A problem set on building a nanobody against the EutR DNA-binding domain

The surface in question is mostly helical, with a few loops at its edges. It offers greasy patches where a binder can bury nonpolar side chains, and around them arginines that carry positive charge. It belongs to the HTH araC/xylS-type domain of EutR, a transcriptional activator from Salmonella typhimurium. The binder is a nanobody, a single antibody domain that reaches its target mainly through three loops, CDR1, CDR2 and CDR3. All structures and binding outcomes here come from a structure prediction model, not from measurement, so whether any design really binds is unknown.

Target sequence: SRAREYVLENMSEPLTVLDLCNQLHVSRRTLQNAFHAILGIGPNAWLKRIRLNAVRRELISPWSQSATVKDAAMQWGFWHLGQFATDYQQLFAEKPSLTLHQ
Starting nanobody sequence: EVQLQASGGGFVQPGGSLRLSCAASGYAFILFSIGWFRQAPGKEREFVSAIDTFPDPVTYYADSVKGRFTISRDNSKNTVYLQMNSLRAEDTATYYCAPTLGGGEGLSASNVKYWGQGTQVTVSS

Structure prediction before any mutation:
């Protein structure tokens, strides 16, 4: 669908809750209610999780063009690297540097 | 608004095969990772396999099913499939598909908020 195409075209750039509302033709409240009912988290938390997963996939990949944790995090919209590392460790139970050097 | 329907279960002998289907509607297929989970009698639901949608359609498998089960998706039918080969008695369970958080902790049944009806798989001689 058009919504799927939009998200795929913007995967290397941060997506926002507003972007999702516009592409799915729903209000922010409707989107938040659906996300909480279905996933148990809101759209902002979901988007952050998607970006953290994308960083992890890049750090694991032997084909990655990003040579450092900093480069991978910034590519996916994480500008505060201390906070990123905390969030990453909370989600994956390991530091991003360990993921990179495995 | 979001509906996930698991089907395709049945009775099969050890070594046999089954293909489960998870038909999705609404936001579940477009945005969310879809996972398969199973529950044997008297046990907790456990992760079997999942397929992410974004950024890439990455697949995940529990160690107990790697090499035997294959997850896939067909965007034209809004359906996720679980091909189960080389079935064993230990695979006997009710199988559920569910939207998941994706990636790491999204592979745990404890993180699933919405459960549809399951489909029974029985592997017995």
């Amino acid at each position: 669908s058009r919504a799927r195409e939009y998200v795929l075209e913007n995967m290397s750039e941060p997506l926002t809750v507003l972007d999702l509302c516009n592409q799915l033709h729903v209000s922010r409240r409707t989107l938040q209610n659906a996300f909480h009912a279905i996933l148990g988290i809101g759209p902002n938390a979901w988007l952050k999780r998607i970006r953290l997963n994308a960083v992890r996939r890049e750090l694991i990949s032997p084909w990655s063009q990003s040579a450092t944790v900093k480069d991978a995090a910034m590519q996916w919209g994480f500008w505060h690297l201390g906070q990123f590392a905390t969030d990453y460790q909370q989600l994956f139970a390991e530091k991003p540097s360990l993921t990179l050097h495995q | 608004e979001v509906q996930l329907q698991a089907s395709g279960g049945g009775f099969v002998q050890p070594g046999g095969s089954l293909r489960l289907s998870c038909a999705a509607s609404g936001y579940a297929f477009i945005l969310f990772s879809i996972g398969w989970f199973r529950q044997a009698p008297g046990k907790e639901r456990e992760f079997v396999s999942a397929i992410d949608t974004f950024p890439d359609p990455v697949t995940y498998y529990a160690d107990s099913v790697k090499g035997r089960f294959t997850i896939s998706r067909d965007n034209s039918k809004n359906t996720v499939y679980l091909q189960m080969n080389s079935l064993r008695a230990e695979d006997t369970a009710t199988y559920y598909c569910a939207p998941t958080l994706g990636g790491g902790e999204g592979l745990s049944a404890s993180n699933v908020k919405y459960w549809g009806q399951g489909t029974q798989v029985t592997v017995s001689s």

Residues are numbered sequentially along each chain, not by an antibody scheme. In the starting model, CDR1 places the binder's L31 and F32 on the target's F35, with L31 also on W46 and F32 on I38 and L39. In CDR2, D52 forms a salt bridge with the target's R57, while F54 rests on V7 and M11. In CDR3, L101 covers L39, I41 and R49, and K113 lies on I38, L39 and G40. This is the first baseline. Each design below edits the baseline of the moment, and a design predicted to bind better replaces it.

Characterise the effect of F54->G with K113->H on binding to the target. Binding suffers, by prediction, and the baseline stays. In the baseline, F54 in CDR2 covers the target's V7 and M11, and K113 in CDR3 covers I38, L39 and G40. The model gives the variant no settled position, so its new contacts are unknown. Glycine has no side chain to replace the phenyl ring, which probably matters, but the pair does not show what histidine does alone.

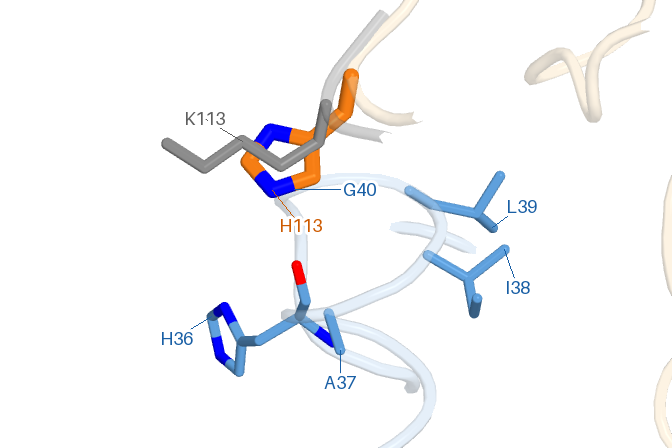
K113->H in close-up, with the old side chain in gray, the new one in orange and the target's H36, A37, I38, L39 and G40 in blue. Here and below, any dashes link polar atoms that lie close in one sampled model; a bond that most other predictions lack is treated as absent in the text.

Would a variant with F32->Y, P99->A and G102->R be predicted to bind the target more weakly than the baseline, or more strongly? Much more weakly, most likely, so none of the three is kept. F32 in CDR1 sits against F35, I38 and L39 of the target; P99 in CDR3 touches I38; G102, also in CDR3, makes a backbone hydrogen bond to R49. The variant has no reliable pose. One plausible cost is charge: an arginine at 102 would arrive near the target's own R49. The three edits cannot be separated.

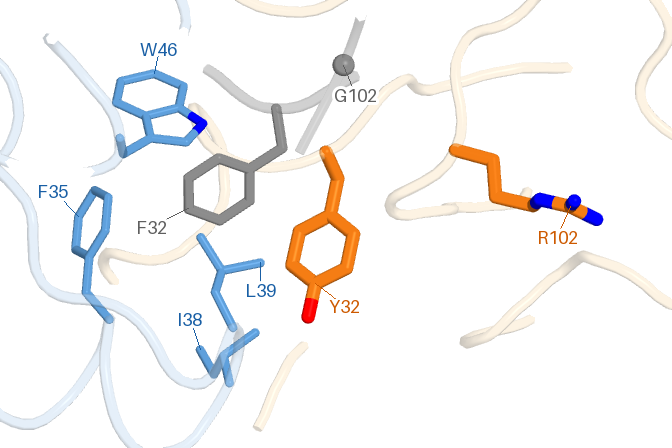
F32->Y and G102->R, shown with the target's F35, I38, L39 and W46.

Is the interaction with the target likely to be reinforced by F54->M and G102->Y? No, likely undermined, and the baseline is unchanged. F54 again gives up its place on V7 and M11, and G102 its place beside R49. Methionine is nonpolar too, but it lacks the flat aromatic ring, which may be what this spot rewards. The model does not place the variant with confidence, so that remains a guess, and tyrosine at 102 may share the blame.

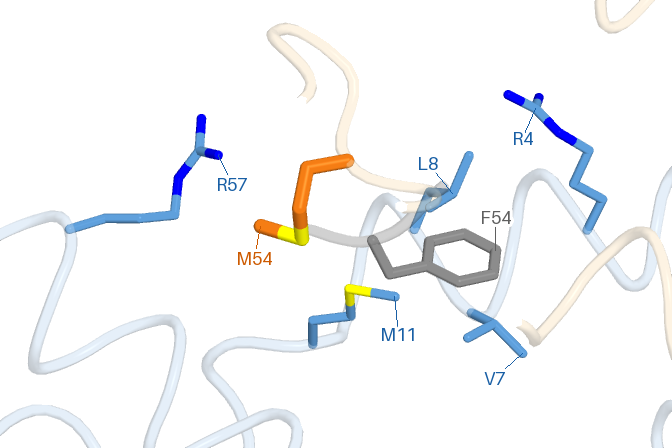
F54->M, drawn with the target's R4, V7, L8, M11 and R57.

Characterise the effect of D52->S with P99->I. Predicted binding suffers, and both edits are dropped. D52 in CDR2 holds a salt bridge with the target's R57, and P99 in CDR3 lies on I38. Serine carries no charge, so it cannot form that salt bridge, the likeliest reason for the loss. Isoleucine keeps position 99 nonpolar, but with no dependable pose its effect is unknown.

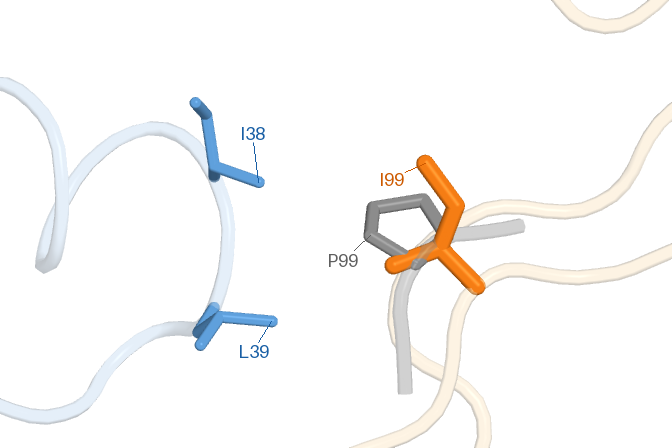
P99->I, with I38 and L39 of the target.

Would L101->Y together with K113->H be expected to make the binder weaker or stronger than the baseline? Stronger, most likely, and the pair becomes the new baseline. Both residues are in CDR3. L101 covers L39, I41 and R49; Y101 covers I41, R49 and L91, and its backbone hydrogen bond moves from R49 to N53. H113 keeps the contacts of K113 and adds A37. The backbones of G103 and E105 also gain hydrogen bonds, to N53 and L91. Tyrosine's larger ring may help by reaching L91, though the edits are not tested apart.

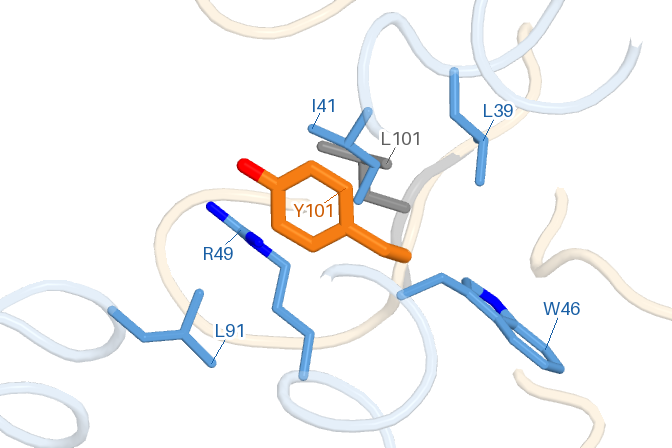
L101->Y beside the target's L39, I41, W46, R49 and L91.

Is binding likely to be reinforced by T53->V, G106->A and H113->Y? No, likely undermined; T53, G106 and H113 remain. V53 in CDR2 settles on the target's R4, which T53 only grazed, and A106 in CDR3 finds no steady partner. Y113 stays on A37, L39 and G40 but leaves I38. The hydrogen bonds from the backbones of G103 and E105 disappear, and their loss may outweigh the small gain at R4. Which edit disturbs them is unclear.

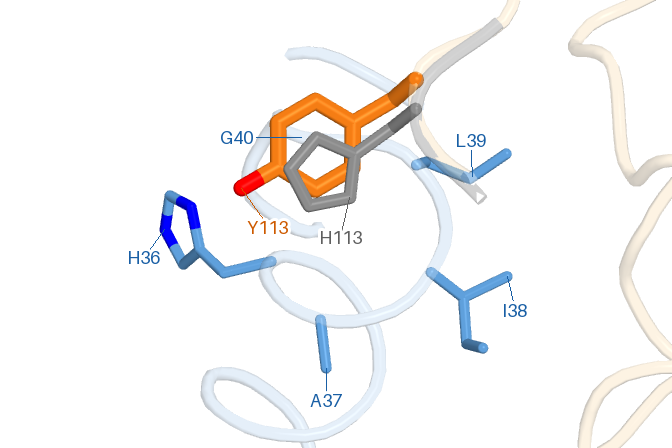
H113->Y, with H36, A37, I38, L39 and G40 of the target.

Characterise the effect of F32->V and F54->M. Binding suffers badly in the prediction, and the baseline keeps both phenylalanines. By now F32 in CDR1 touches the target's F35, I38, L39 and W46, and F54 in CDR2 touches V7, L8, M11 and W46. Two aromatic rings are exchanged for slimmer side chains, which probably leaves these greasy contacts poorly filled. The variant's own pose is too uncertain to confirm it.

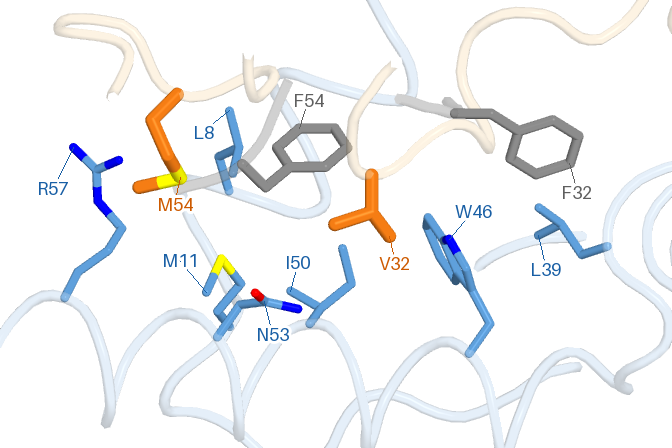
F54->M and F32->V, with the target's L8, M11, L39, W46, I50, N53 and R57.

Would a design carrying Y27->S and A28->V be predicted to bind more weakly than the baseline, or more strongly? Probably neither; the two come out roughly equal, and the baseline stands. Both positions are in CDR1. Y27 loses its contact with the target's L24, while V28 gains one with A34, where A28 had none. H113 gains a hydrogen bond to the backbone of A37, but F32, F54 and P55 each lose a contact. Small gains and losses seem to cancel.

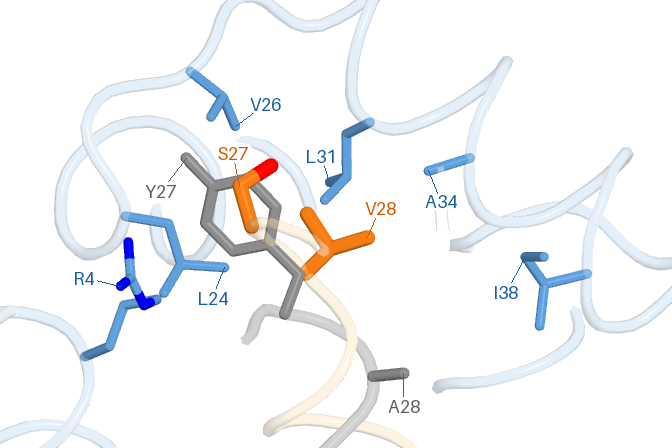
Y27->S and A28->V near the target's R4, L24, V26, L31, A34 and I38.

Is the interaction likely to be reinforced by F54->G, Y101->L and G103->A? No, likely undermined, and none is carried forward. G54 only grazes L8 and M11, where F54 had also covered V7 and W46. L101 returns to L39, I41 and R49, giving up L91 and the backbone bond to N53. A103 merely brushes R49 and N53. New contacts from the binder's N75 to L8 and N78 to R4 do not make up the difference. The missing aromatic side chains are a reasonable suspect.

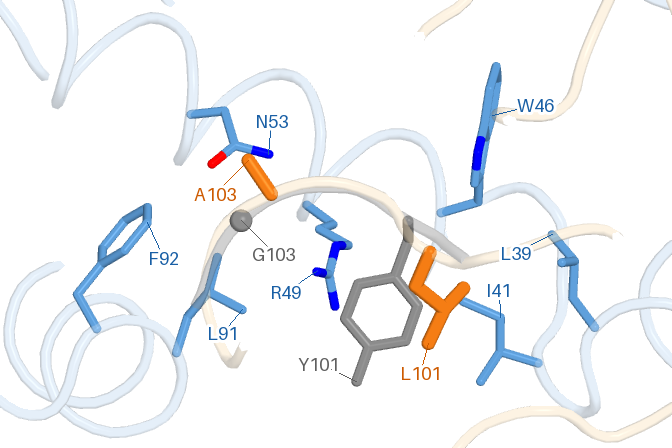
Y101->L and G103->A, with L39, I41, W46, R49, N53, L91 and F92 of the target.

Characterise the effect of D56->L, Y101->L and H113->F. Predicted binding suffers; the baseline is kept. D56 in CDR2 has only slight contact with M11 and R57, and L56 has none that lasts. L101 again loses L91, and F113 holds only L39 and G40, leaving A37 and I38. E105 gains a salt bridge with the target's R49, yet the backbone bonds of G103 and E105 go. Phenylalanine cannot hydrogen bond through its side chain as histidine can, which may count at 113, but three edits moved together.

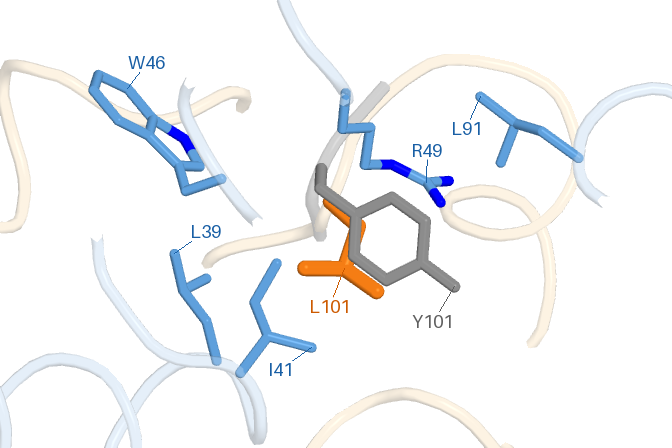
Y101->L, with the target's L39, I41, W46, R49 and L91.

Would A28->G with G106->Y be expected to give a weaker binder or a stronger one? Weaker, most likely, so A28 and G106 stay. In the baseline, A28 in CDR1 has no steady contact with the target, and G106 in CDR3 only skims L91. Little is there to be lost, and the variant has no trustworthy pose. The contacts simply don't explain this result.

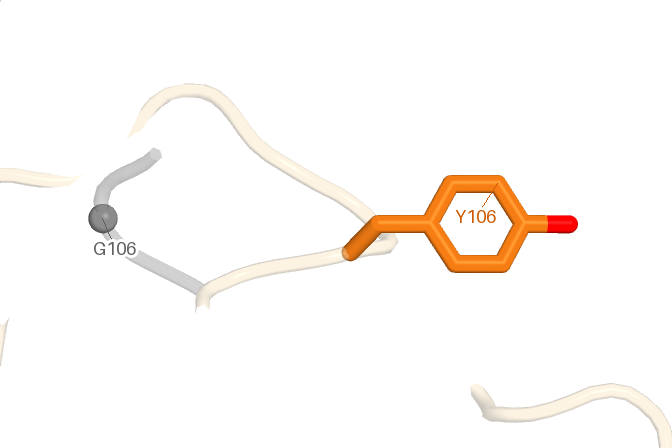
G106->Y laid onto the earlier design's pose, with no target residue close enough to be drawn.

Is binding likely to be reinforced by L31->P and F54->A? No, likely undermined, and the baseline holds. In CDR1, L31 sits on the target's F35 and W46, while P31 sits on R4, V7 and W46. In CDR2, A54 keeps only a contact with R57 in place of V7, L8, M11 and W46. The whole pose shifts, and F32 leaves F35. Alanine is probably too small to fill the place of F54, though proline may contribute to the shift.

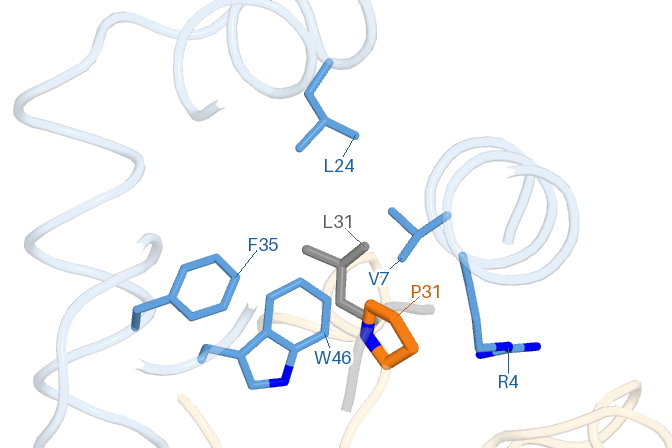
L31->P, with R4, V7, L24, F35 and W46 of the target.

Characterise the effect of G102->F and G106->W on binding. Binding improves, by prediction, and both edits enter the baseline. In CDR3, G102 barely reaches N53, whereas F102 covers the target's R49, N53, L91 and F92. G106 skims L91, whereas W106 lies on R56 and F92. The backbone hydrogen bonds of Y101, G103 and E105 are lost, so the added aromatic contact presumably more than pays for them. The two edits are not separated.

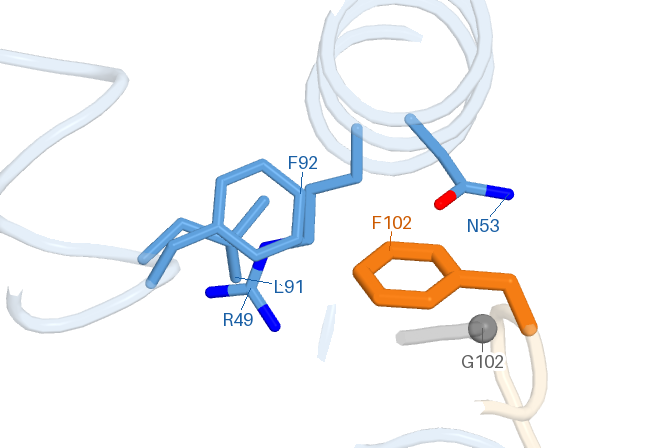
G102->F, with the target's R49, N53, L91 and F92.

Would F102->G, W106->G and H113->K be predicted to leave the binder weaker or stronger? Weaker, most likely, and the baseline is untouched. G102 falls back to grazing N53, and G106 has no steady contact. K113 keeps I38, L39 and G40 but loses the hydrogen bond that H113 makes to the backbone of H36. G103 regains its backbone bond to N53, which is evidently not enough. Losing two aromatic side chains is the likeliest cost.

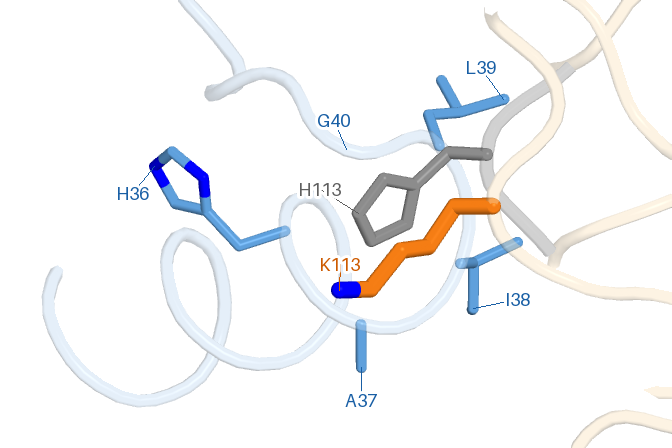
H113->K, with H36, A37, I38, L39 and G40 of the target.

Is the interaction likely to be reinforced by Y27->F, T53->F and Y114->R? No, likely undermined; all three are set aside. F27 in CDR1 keeps the target's L24 and A34 and trades its V26 for its L31. F53 in CDR2 gains ground, touching R4, L8 and I50, but its neighbour F54 leaves R4, V7 and W46. In CDR3, Y114 lies on I38, while R114 barely meets A37. A charged arginine suits a greasy contact poorly, which may be part of the loss.

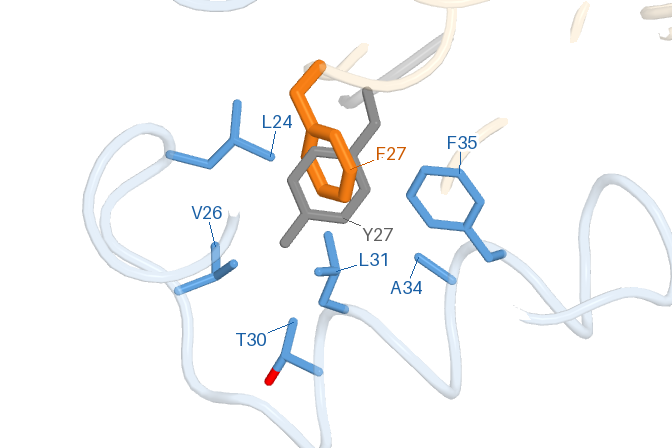
Y27->F near the target's L24, V26, T30, L31, A34 and F35.

Characterise the effect of A28->L with G103->A. Binding is unaltered, or nearly so, in the prediction, and the baseline remains. L28 in CDR1 reaches the target's A34 and F35, where A28 touched nothing steadily. Residue 103 in CDR3 has no steady contact before or after. Meanwhile the binder's Y27 leaves A34, its L31 leaves F35 and its F102 leaves R49, so the nonpolar gain at 28 appears to be offset.

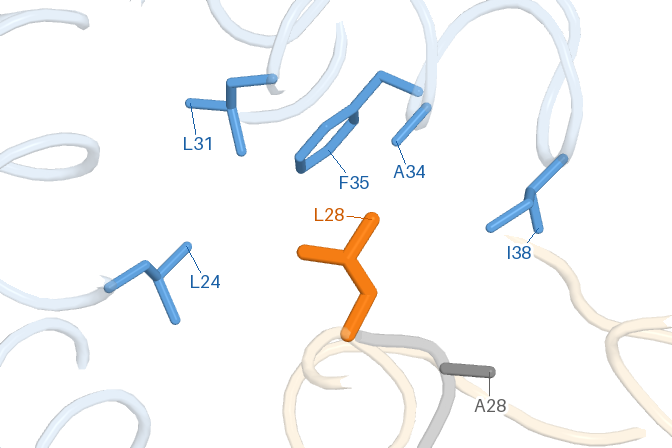
A28->L, with L24, L31, A34, F35 and I38 of the target.

Would A28->L, I30->D and F32->L together be predicted to bind more weakly than the baseline, or more strongly? More strongly, most likely, and this CDR1 triple becomes the new baseline. L28 again covers A34 and F35. I30 had touched A3 and R4; D30 touches S1 and R4 and hydrogen bonds to S1, including its backbone. L32 keeps only L39 of the four residues F32 had covered, while the binder's L31 gains A3 and R4. An acidic side chain beside the positive R4 is a plausible source of the gain, but no variant isolates it.

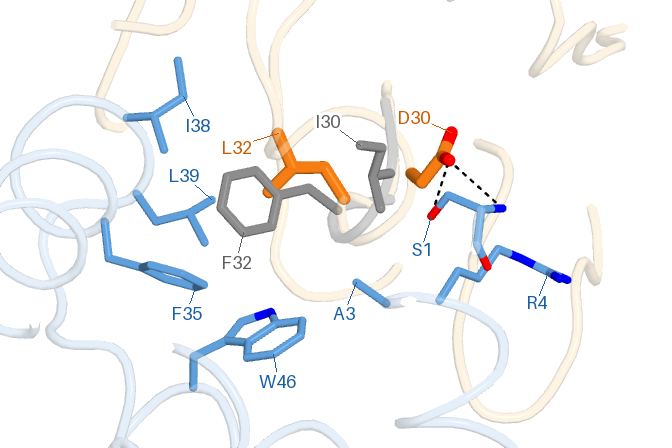
I30->D and F32->L, with the target's S1, A3, R4, F35, I38, L39 and W46.

Is binding likely to be reinforced by D52->G, T100->V and N111->Q? No, likely undermined, and the baseline stays. D52 in CDR2 loses its salt bridge with the target's R57, and G52 touches nothing steadily. Y60, in the framework, also loses its hydrogen bond to R57. In CDR3, V100 grazes L39 just as T100 did, and residue 111 has no steady contact either way. The missing negative charge at 52 is the likeliest cause.

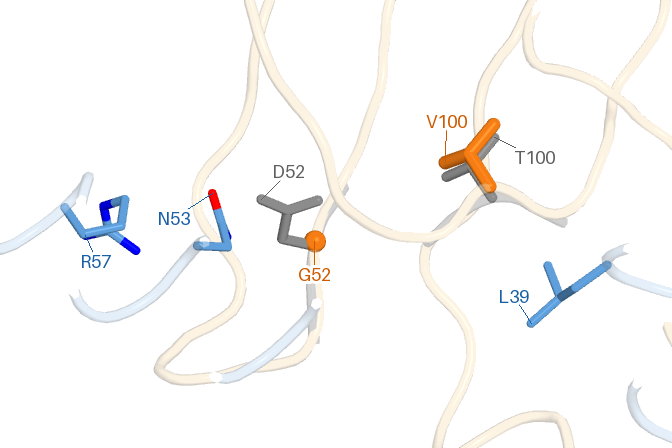
D52->G and T100->V, with L39, N53 and R57 of the target.

The best design overall is therefore the one with the CDR1 triple, which also carries Y101, F102, W106 and H113. It is predicted to bind far better than the starting nanobody, with a confidently modelled interface.

Final nanobody sequence: EVQLQASGGGFVQPGGSLRLSCAASGYLFDLLSIGWFRQAPGKEREFVSAIDTFPDPVTYYADSVKGRFTISRDNSKNTVYLQMNSLRAEDTATYYCAPTYFGGEWLSASNVHYWGQGTQVTVSS

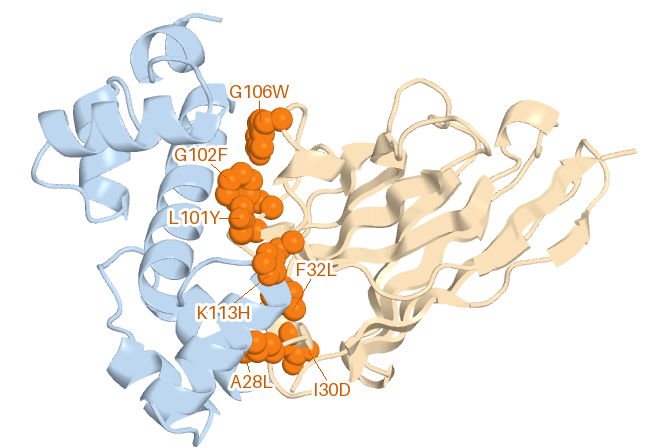
The whole final complex, with the target in pale blue, the binder in pale orange and the side chains that differ from the start as orange spheres.

What does this target want from a binder? The predictions favor an aromatic side chain at 54 in CDR2, where F54 covers a greasy patch that includes V7, L8, M11 and W46. Glycine, alanine and methionine there all appear in designs predicted to be weaker, though always beside other edits. They favor an acid at 52 facing R57, since both designs that remove it are predicted to lose strength. In CDR3 they favor tyrosine at 101, near I41 and R49, and large aromatics at 102 and 106 taken together, against L91, F92 and the neighbouring arginines. Arginine or tyrosine at 102, and alanine or tyrosine at 106, came in designs that fared worse. Histidine suits 113, by H36, L39 and G40; tyrosine, phenylalanine and lysine there each came with a predicted loss, but never alone.

CDR1 asks for more caution. Leucine at 28, aspartate at 30 by S1 and R4, and leucine at 32 succeed as a set; leucine at 28 with a different partner changed little. At 32, tyrosine and valine both sat in designs predicted to be much weaker, so leucine's success may depend on its companions. The things to avoid, as far as these predictions go, are shrinking F54, removing the charge at D52, and placing arginine near R49 or on the greasy contact at I38.